Biochemist: How does our starting nanobody sit on the ribosomal silencing factor RsfS?

Target: MQAEQLKDLVVTALENIKAQDVSVIDVRDRTSVTDYMVLASGTSSRHVKSLADSVVSDAKDQGVKANNVEGAGGSDWILVDLGDVVVHLMMPAAREFYDLERFWRDAPDVGAAGSE

Nanobody: EVQLLESGGGEVQPGGSLRLSCAASGFILAYFPMSWYRQAPGKQREWVSVIPFVGPPYYAESVKGRFTISRDNAKNTLYLQMSSLRAEDTAVYYCARLDSLRGGKPSHSWGQGTLVTVKP

Structure prediction before any mutation:
Amino acid sequence: MQAEQLKDLVVTALENIKAQDVSVIDVRDRTSVTDYMVLASGTSSRHVKSLADSVVSDAKDQGVKANNVEGAGGSDWILVDLGDVVVHLMMPAAREFYDLERFWRDAPDVGAAGSE
Amino acid sequence: EVQLLESGGGEVQPGGSLRLSCAASGFILAYFPMSWYRQAPGKQREWVSVIPFVGPPYYAESVKGRFTISRDNAKNTLYLQMSSLRAEDTAVYYCARLDSLRGGKPSHSWGQGTLVTVKP
Repeated sequence: MQAEQLKDLVVTALENIKAQDVSVIDVRDRTSVTDYMVLASGTSSRHVKSLADSVVSDAKDQGVKANNVEGAGGSDWILVDLGDVVVHLMMPAAREFYDLERFWRDAPDVGAAGSE
Repeated sequence: EVQLLESGGGEVQPGGSLRLSCAASGFILAYFPMSWYRQAPGKQREWVSVIPFVGPPYYAESVKGRFTISRDNAKNTLYLQMSSLRAEDTAVYYCARLDSLRGGKPSHSWGQGTLVTVKP
């Protein structure tokens, strides 16, 4: 399966179970280790897990087996590595932390990511 | 197995420069936000800089304009270019991968650290 087709399959799987804020980032000009990064949010840890399960299942049905799934078992962040597509599934708070790390640079007593 | 190996520390005069390296193995560095922290003797470990998996890097105010974080995805290596070094920069520098936010608490994978000493 071509990387663009796999990316489209992932987006469809996420939309079918109502993922929040789905974003696609083309990283082919930044790295050779993957082609696309897909970010999406769930409304609860259970929803985040359901999103990951759906992505893994739909990819498998099309002959793409996940290389790795990290954060399984109730994390507020799950990474699904499908090779040409890497999927980040996050609670909104975790996503805000990753996307807006600049917030806490103006409050250095909270330190880096490890202080909050 | 996730491993982070820092190198490039040493002694330097005030105003000098050093480049720290963090070789990563067991994971693809480009997939994760990566950070530098430092710990001076008798002080808490403090954040220095972060490079997100996508987007611009960020810096602690005390190092802005003097330090540059970067990565080489082909070598799976994180860097910290330090310039205009001051005595206050003397610390053990740690490479860190943010693994998760569990119950609001971040969890990191850490390297062993590399010592930077800025002599008066």

Structural biologist: The structures and outcomes here are all predictions, untested by experiment. Numbering runs sequentially along each chain, and I call RsfS residues "target". In CDR1, Y31 lies against target V33, T34, L79, D81 and V86, and F32 against target W77 and L79. In CDR2, F53 covers target M37, L39 and H88. In CDR3, R97 forms a salt bridge with target E70, while L98 and L101 meet the helix carrying target F97.

Biochemist: Is L101V better, worse or the same for binding?

Structural biologist: Predicted better, so it becomes the working design. The shorter valine keeps leucine's contacts with target A94 and F97, and its backbone gains a hydrogen bond to target D76. The pose shifts and L98 reaches target W104, so the benefit may come from reseating the loop.

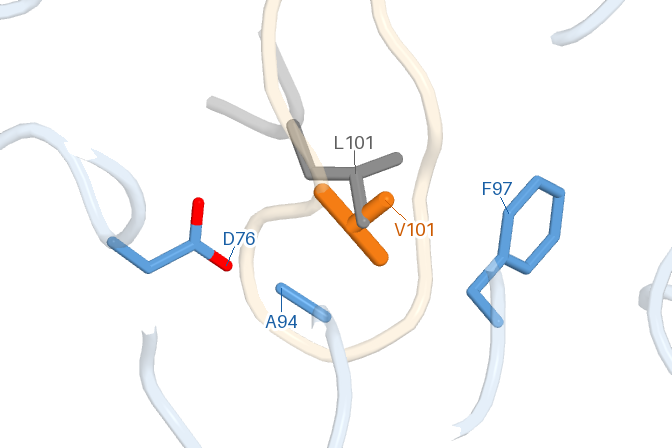
L101V, old side chain gray and new orange, with target D76, A94 and F97 in blue. In every panel, a dashed line is a polar contact in that particular model; the text follows the consensus of the predictions, so the two can differ.

Biochemist: Would Y58F compromise the hold?

Structural biologist: Unlikely; the predicted hold stays similar. Without its hydroxyl, this CDR2 ring trades target E101 for F103. We keep only improvements, so tyrosine stays.

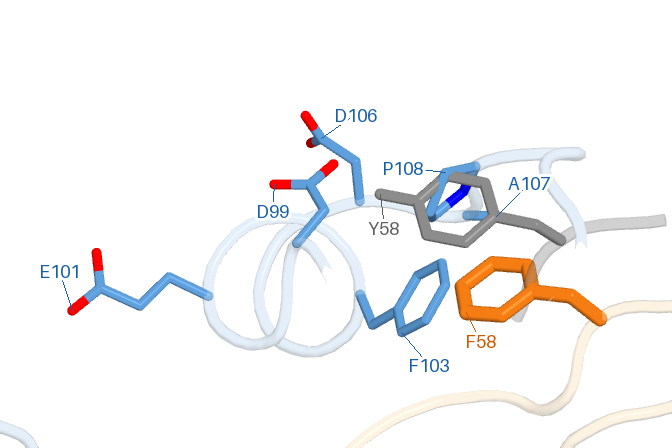
Y58F with target E101 and F103.

Biochemist: Does V50T hold on more tightly?

Structural biologist: Seemingly not; its modelled grip is similar. In CDR2, valine rests against target W104, which the more polar threonine only grazes, apparently at little cost.

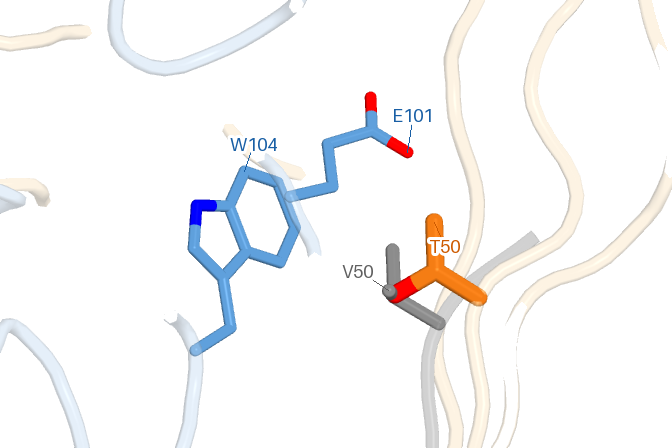
V50T with target E101 and W104.

Biochemist: Is P52W a downgrade?

Structural biologist: No, a lateral move in the predictions. This CDR2 proline skims target Y98, whereas tryptophan reaches target L39 and H88. Neighboring F53 loses target L39, perhaps cancelling the gain.

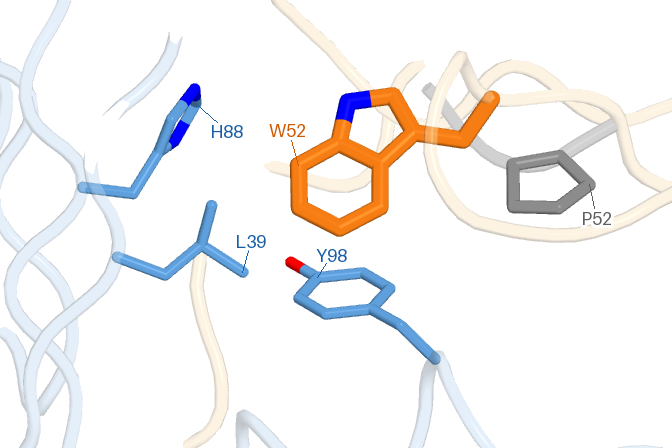
P52W with target L39, H88 and Y98.

Biochemist: How does R102S compare with the working design?

Structural biologist: It is predicted to bind worse. The CDR3 arginine only brushes the target's G73–D76 loop, and serine makes no lasting contact. As the pose shifts, N73 gains target V33, but V50 and L98 lose target W104 and Y58 loses target E101, so the cost may be indirect.

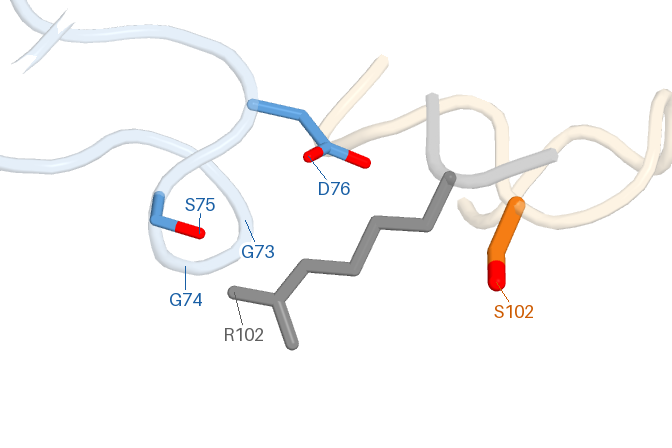
R102S with target G73, G74, S75 and D76.

Biochemist: Is Y59R likely to weaken the hold?

Structural biologist: No, the computed hold is about the same. This CDR2 tyrosine hardly reaches target E101 and R105, and arginine finds no steady partner.

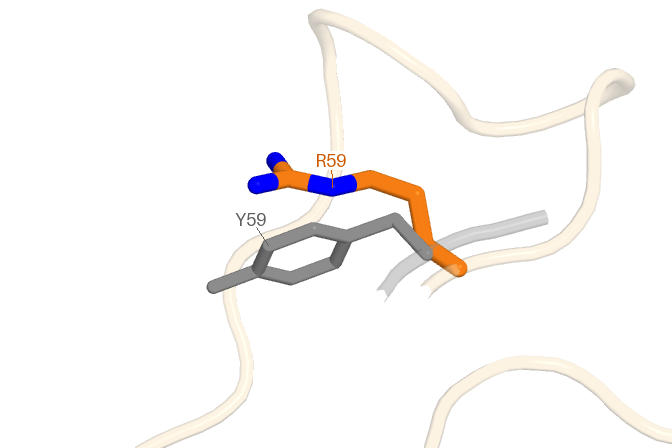
Y59R, with no target residue near enough to draw.

Biochemist: Does F27R tighten the grip?

Structural biologist: Seemingly not; the predicted grip loosens. This CDR1 phenylalanine only grazes target E70, yet the mutant cannot be placed reliably. The contacts don't explain that; the ring may support the loop's shape.

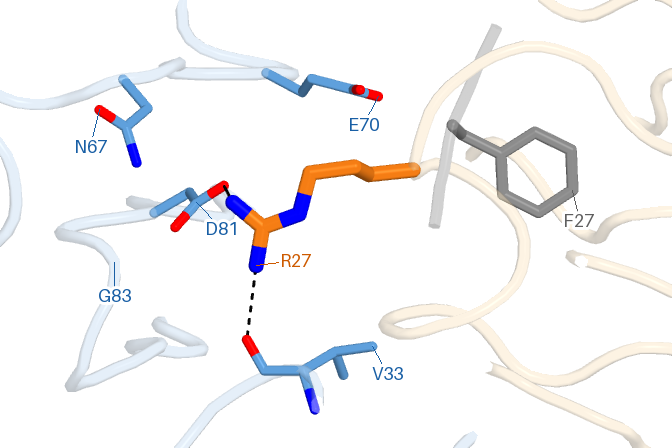
F27R with target V33, E70 and D81.

Biochemist: Should Y31I, F32M, V50L and G55E together count as a downgrade?

Structural biologist: Yes, a large predicted one, with no dependable pose. CDR1 gives up both rings covering the patch around target V33, W77 and L79. CDR2 gains bulk beside target W104 and a charge where glycine skimmed target R30. No single edit can be blamed from this mutant.

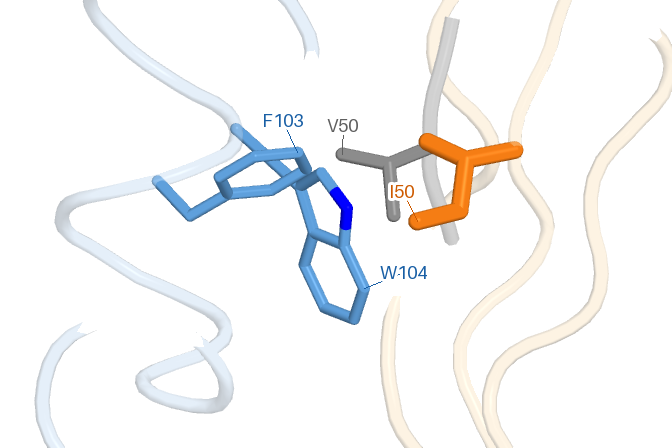
V50I with target F103 and W104.

Biochemist: And is V50I, on its own, a step down from the working design?

Structural biologist: No, essentially a lateral move by prediction. Isoleucine keeps valine's contact with target W104. In the shifted pose, W47, F53 and L98 lose target R105, L39 and W104 respectively, with no evident penalty.

Biochemist: So is the Y31I, F32M, V50L and G55E combination better, worse or the same beside that?

Structural biologist: Far worse, as predicted. Since position 50 accepts a side chain of leucine's size, the other edits look more suspect.

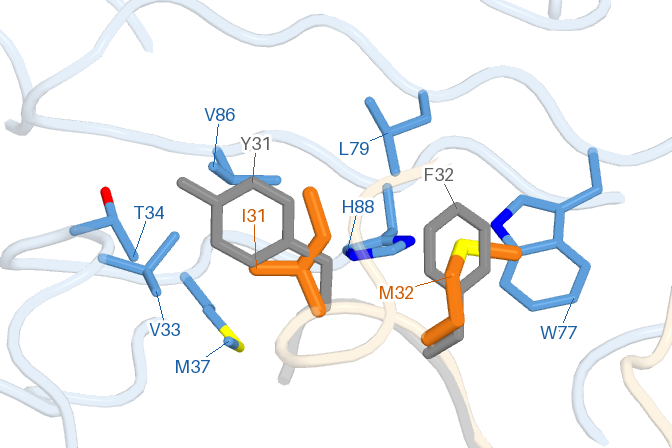
Y31I and F32M with target V33, W77 and L79.

Biochemist: Would I28G, Y31H, V101H and R102Y compromise the hold?

Structural biologist: Yes, severely in the predictions, and no reliable pose emerges. Glycine removes the side chain touching target V33, polar histidines replace Y31's broad contact and V101's hydrophobic fit against target A94 and F97, and tyrosine replaces arginine beside target D76. Their effects can't be separated.

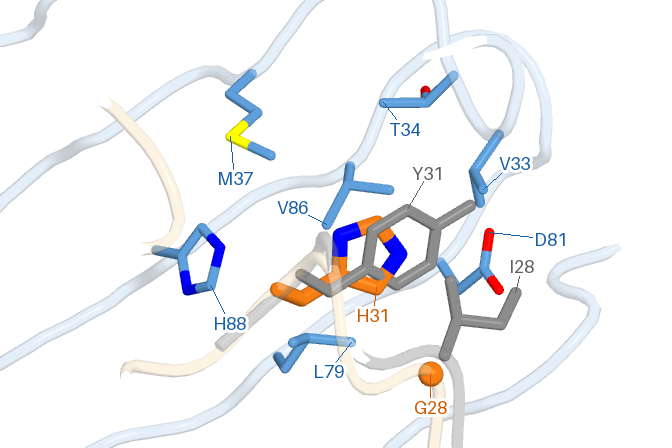
Y31H and I28G with target V33, T34 and L79.

Biochemist: Does Y58R hold on more tightly?

Structural biologist: Apparently not; the computed grip stays similar. Tyrosine lies against target E101, but arginine forms no salt bridge there and just brushes target W104, which L98 loses. Position 58 seems tolerant.

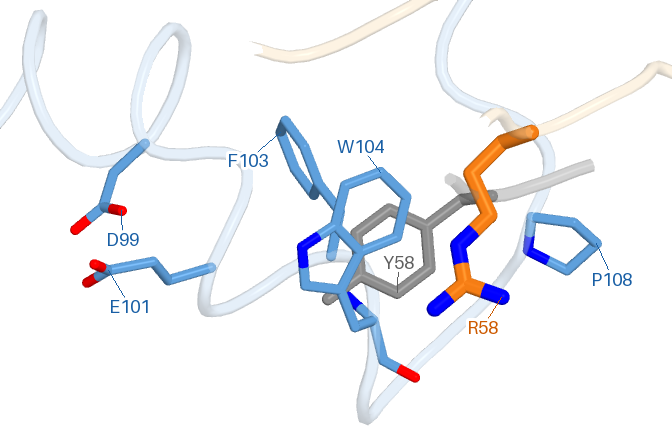
Y58R with target E101 and W104.

Biochemist: Is combining F32L, P33I, R97W and G103R a downgrade?

Structural biologist: Yes, a steep predicted one, without a trustworthy pose. It removes R97's salt bridge to target E70, F32's ring from target W77 and L79, and P33's from target Y98 and W104. G103 has no steady contact, though arginine could restrict its loop. Any of these might contribute.

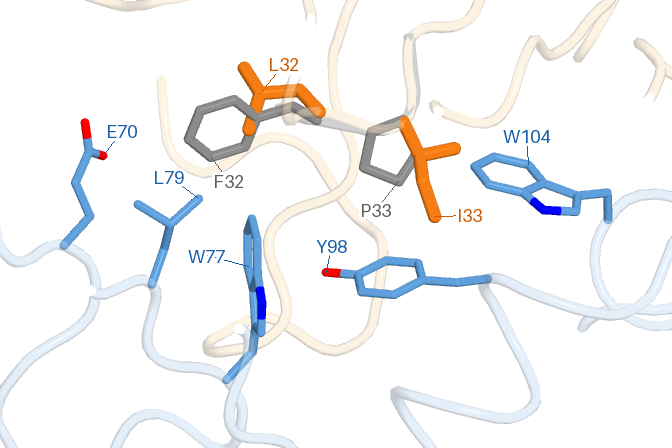
F32L and P33I laid onto the earlier pose, with target W77, L79 and Y98.

Biochemist: Is H108Y better, worse or the same?

Structural biologist: Predicted about the same. This CDR3 position goes from grazing target W104 to grazing target F97 and E101. Y58 gains target R105 and N73 gains target V33, while F32 loses target W77, possibly an even trade.

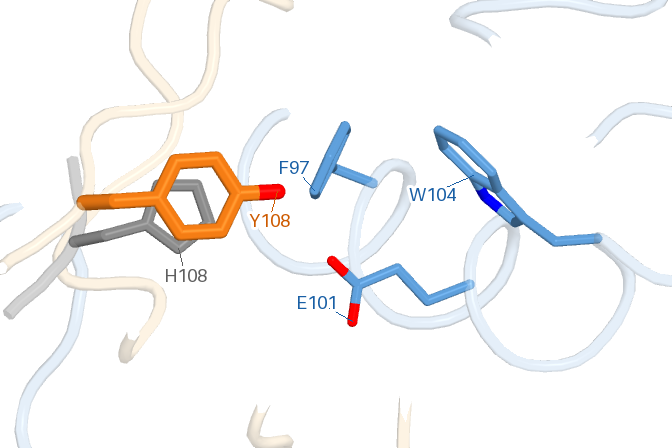
H108Y with target F97, E101 and W104.

Biochemist: Would Y31M loosen the hold?

Structural biologist: Yes, the predicted hold is far weaker. Tyrosine spans target V33, T34, L79, D81 and V86; with methionine, the binder has no convincing placement. A flexible chain probably cannot replace that flat, hydroxyl-tipped ring. Losing it could also account for both earlier combinations that changed Y31.

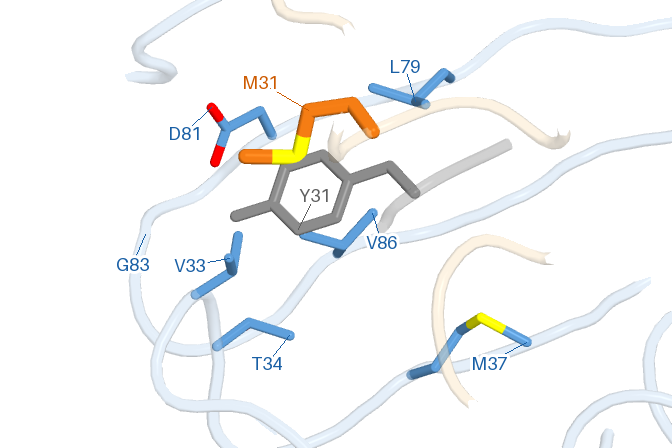
Y31M with target V33, T34, L79, D81 and V86.

Biochemist: Do F32Y, D99S, V101I and H108F together grip more tightly?

Structural biologist: Seemingly yes, by prediction, and this becomes the working design. Y32 keeps target W77 and L79 and adds a hydrogen bond to target E70. S99 makes only slight contact but removes a negative charge near that glutamate. F108 settles against target W104 and A107, where histidine scarcely reached.

I101 keeps target A94, trades target F97 for F103, and hydrogen-bonds through its backbone to target S75 and D76. The backbones of binder G103 and G104 also bond to target D76. Meanwhile Y31, Y58 and P106 lose target L79, E101 and F97 respectively. The new hydrogen bonds may outweigh those losses, but the credit belongs to the whole set.

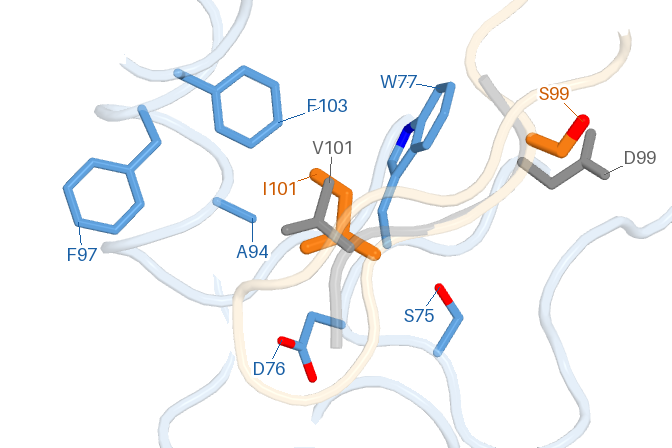
V101I and D99S with target S75, D76, W77 and A94.

Biochemist: Is V50M a downgrade from that?

Structural biologist: No, a sideways step in the predictions. Methionine meets target W104 as valine does, and its extra length finds nothing new.

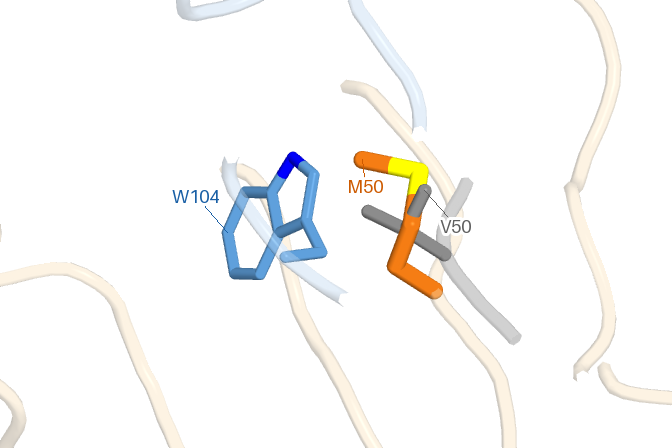
V50M with target W104.

Biochemist: Is F53M better, worse or the same?

Structural biologist: Computed to be about the same. Methionine keeps target H88 and exchanges target L39 for M37 and Y98, while Y31's backbone gains a hydrogen bond to target H88. Here hydrophobic bulk seems sufficient without a ring.

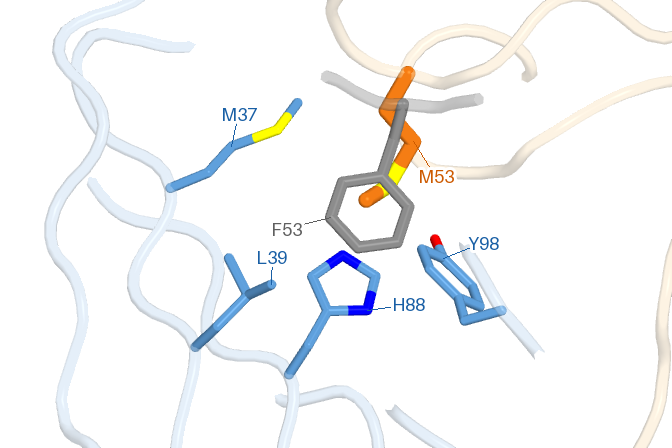
F53M with target M37, L39, H88 and Y98.

Biochemist: Would P33N compromise the hold?

Structural biologist: Unlikely; the predicted hold tightens greatly, and the edit joins the working design. Proline rests against target W77 and W104. Asparagine instead lies against target Y98 and hydrogen-bonds with it through both backbone and side chain. Proline has neither a backbone NH nor a polar side chain, which may explain the gain. In the shifted pose, P106 and F108 reach target F97, and Y31 bonds to target H88 while losing a hydrogen bond to target V33.

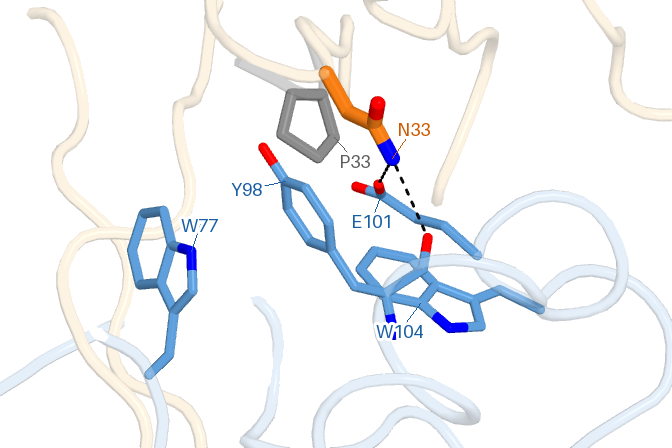
P33N with target W77, Y98 and W104.

Biochemist: Does L98W hold on more tightly?

Structural biologist: Seemingly not; the modelled grip loosens sharply. Leucine fits among target W77, F97 and Y98. Tryptophan trades target W77 for W104, and G103 loses its hydrogen bond to target D76. The larger ring probably displaces CDR3.

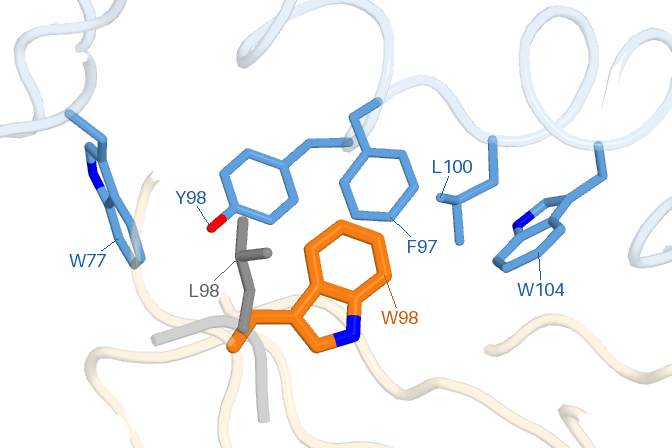
L98W with target W77, F97, Y98 and W104.

Biochemist: Which design comes out best?

Structural biologist: The one carrying F32Y, P33N, D99S, L101I (by way of valine) and H108F. It is predicted to bind far better than the start, with moderate confidence in its interface.

Its sequence: EVQLLESGGGEVQPGGSLRLSCAASGFILAYYNMSWYRQAPGKQREWVSVIPFVGPPYYAESVKGRFTISRDNAKNTLYLQMSSLRAEDTAVYYCARLSSIRGGKPSFSWGQGTLVTVKP

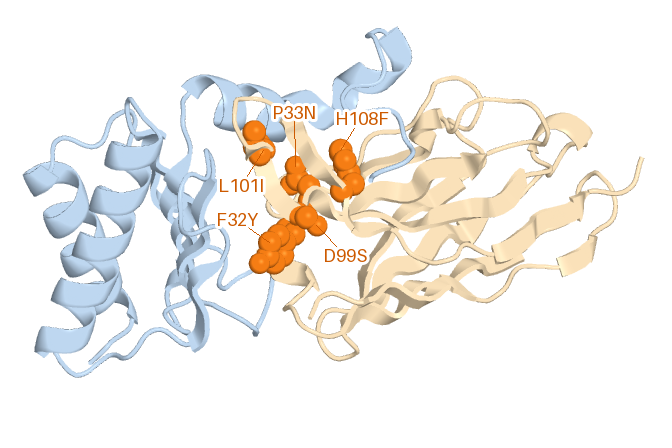
The final complex, target pale blue and binder pale orange, with changed side chains as orange spheres.

Biochemist: What does this target want from a binder?

Structural biologist: The predictions favor hydrophobic contact bordered by hydrogen bonds. In CDR1, that means tyrosine at 31 across target V33, L79 and V86, an aromatic at 32 on target W77, and asparagine at 33 bonding to target Y98. In CDR3, they favor leucine at 98 among the target's aromatics and a beta-branched hydrophobic residue at 101, with the loop's backbone bonding to target D76. The best design also retains R97's salt bridge to target E70 and sets F108 against target F97.

In CDR2, position 53 accepts phenylalanine or methionine, and single edits at 50, 52, 58 and 59 change little. The predictions argue against replacing Y31, crowding position 98 with tryptophan, or assuming that F27 and R102 are expendable because they hardly touch the target.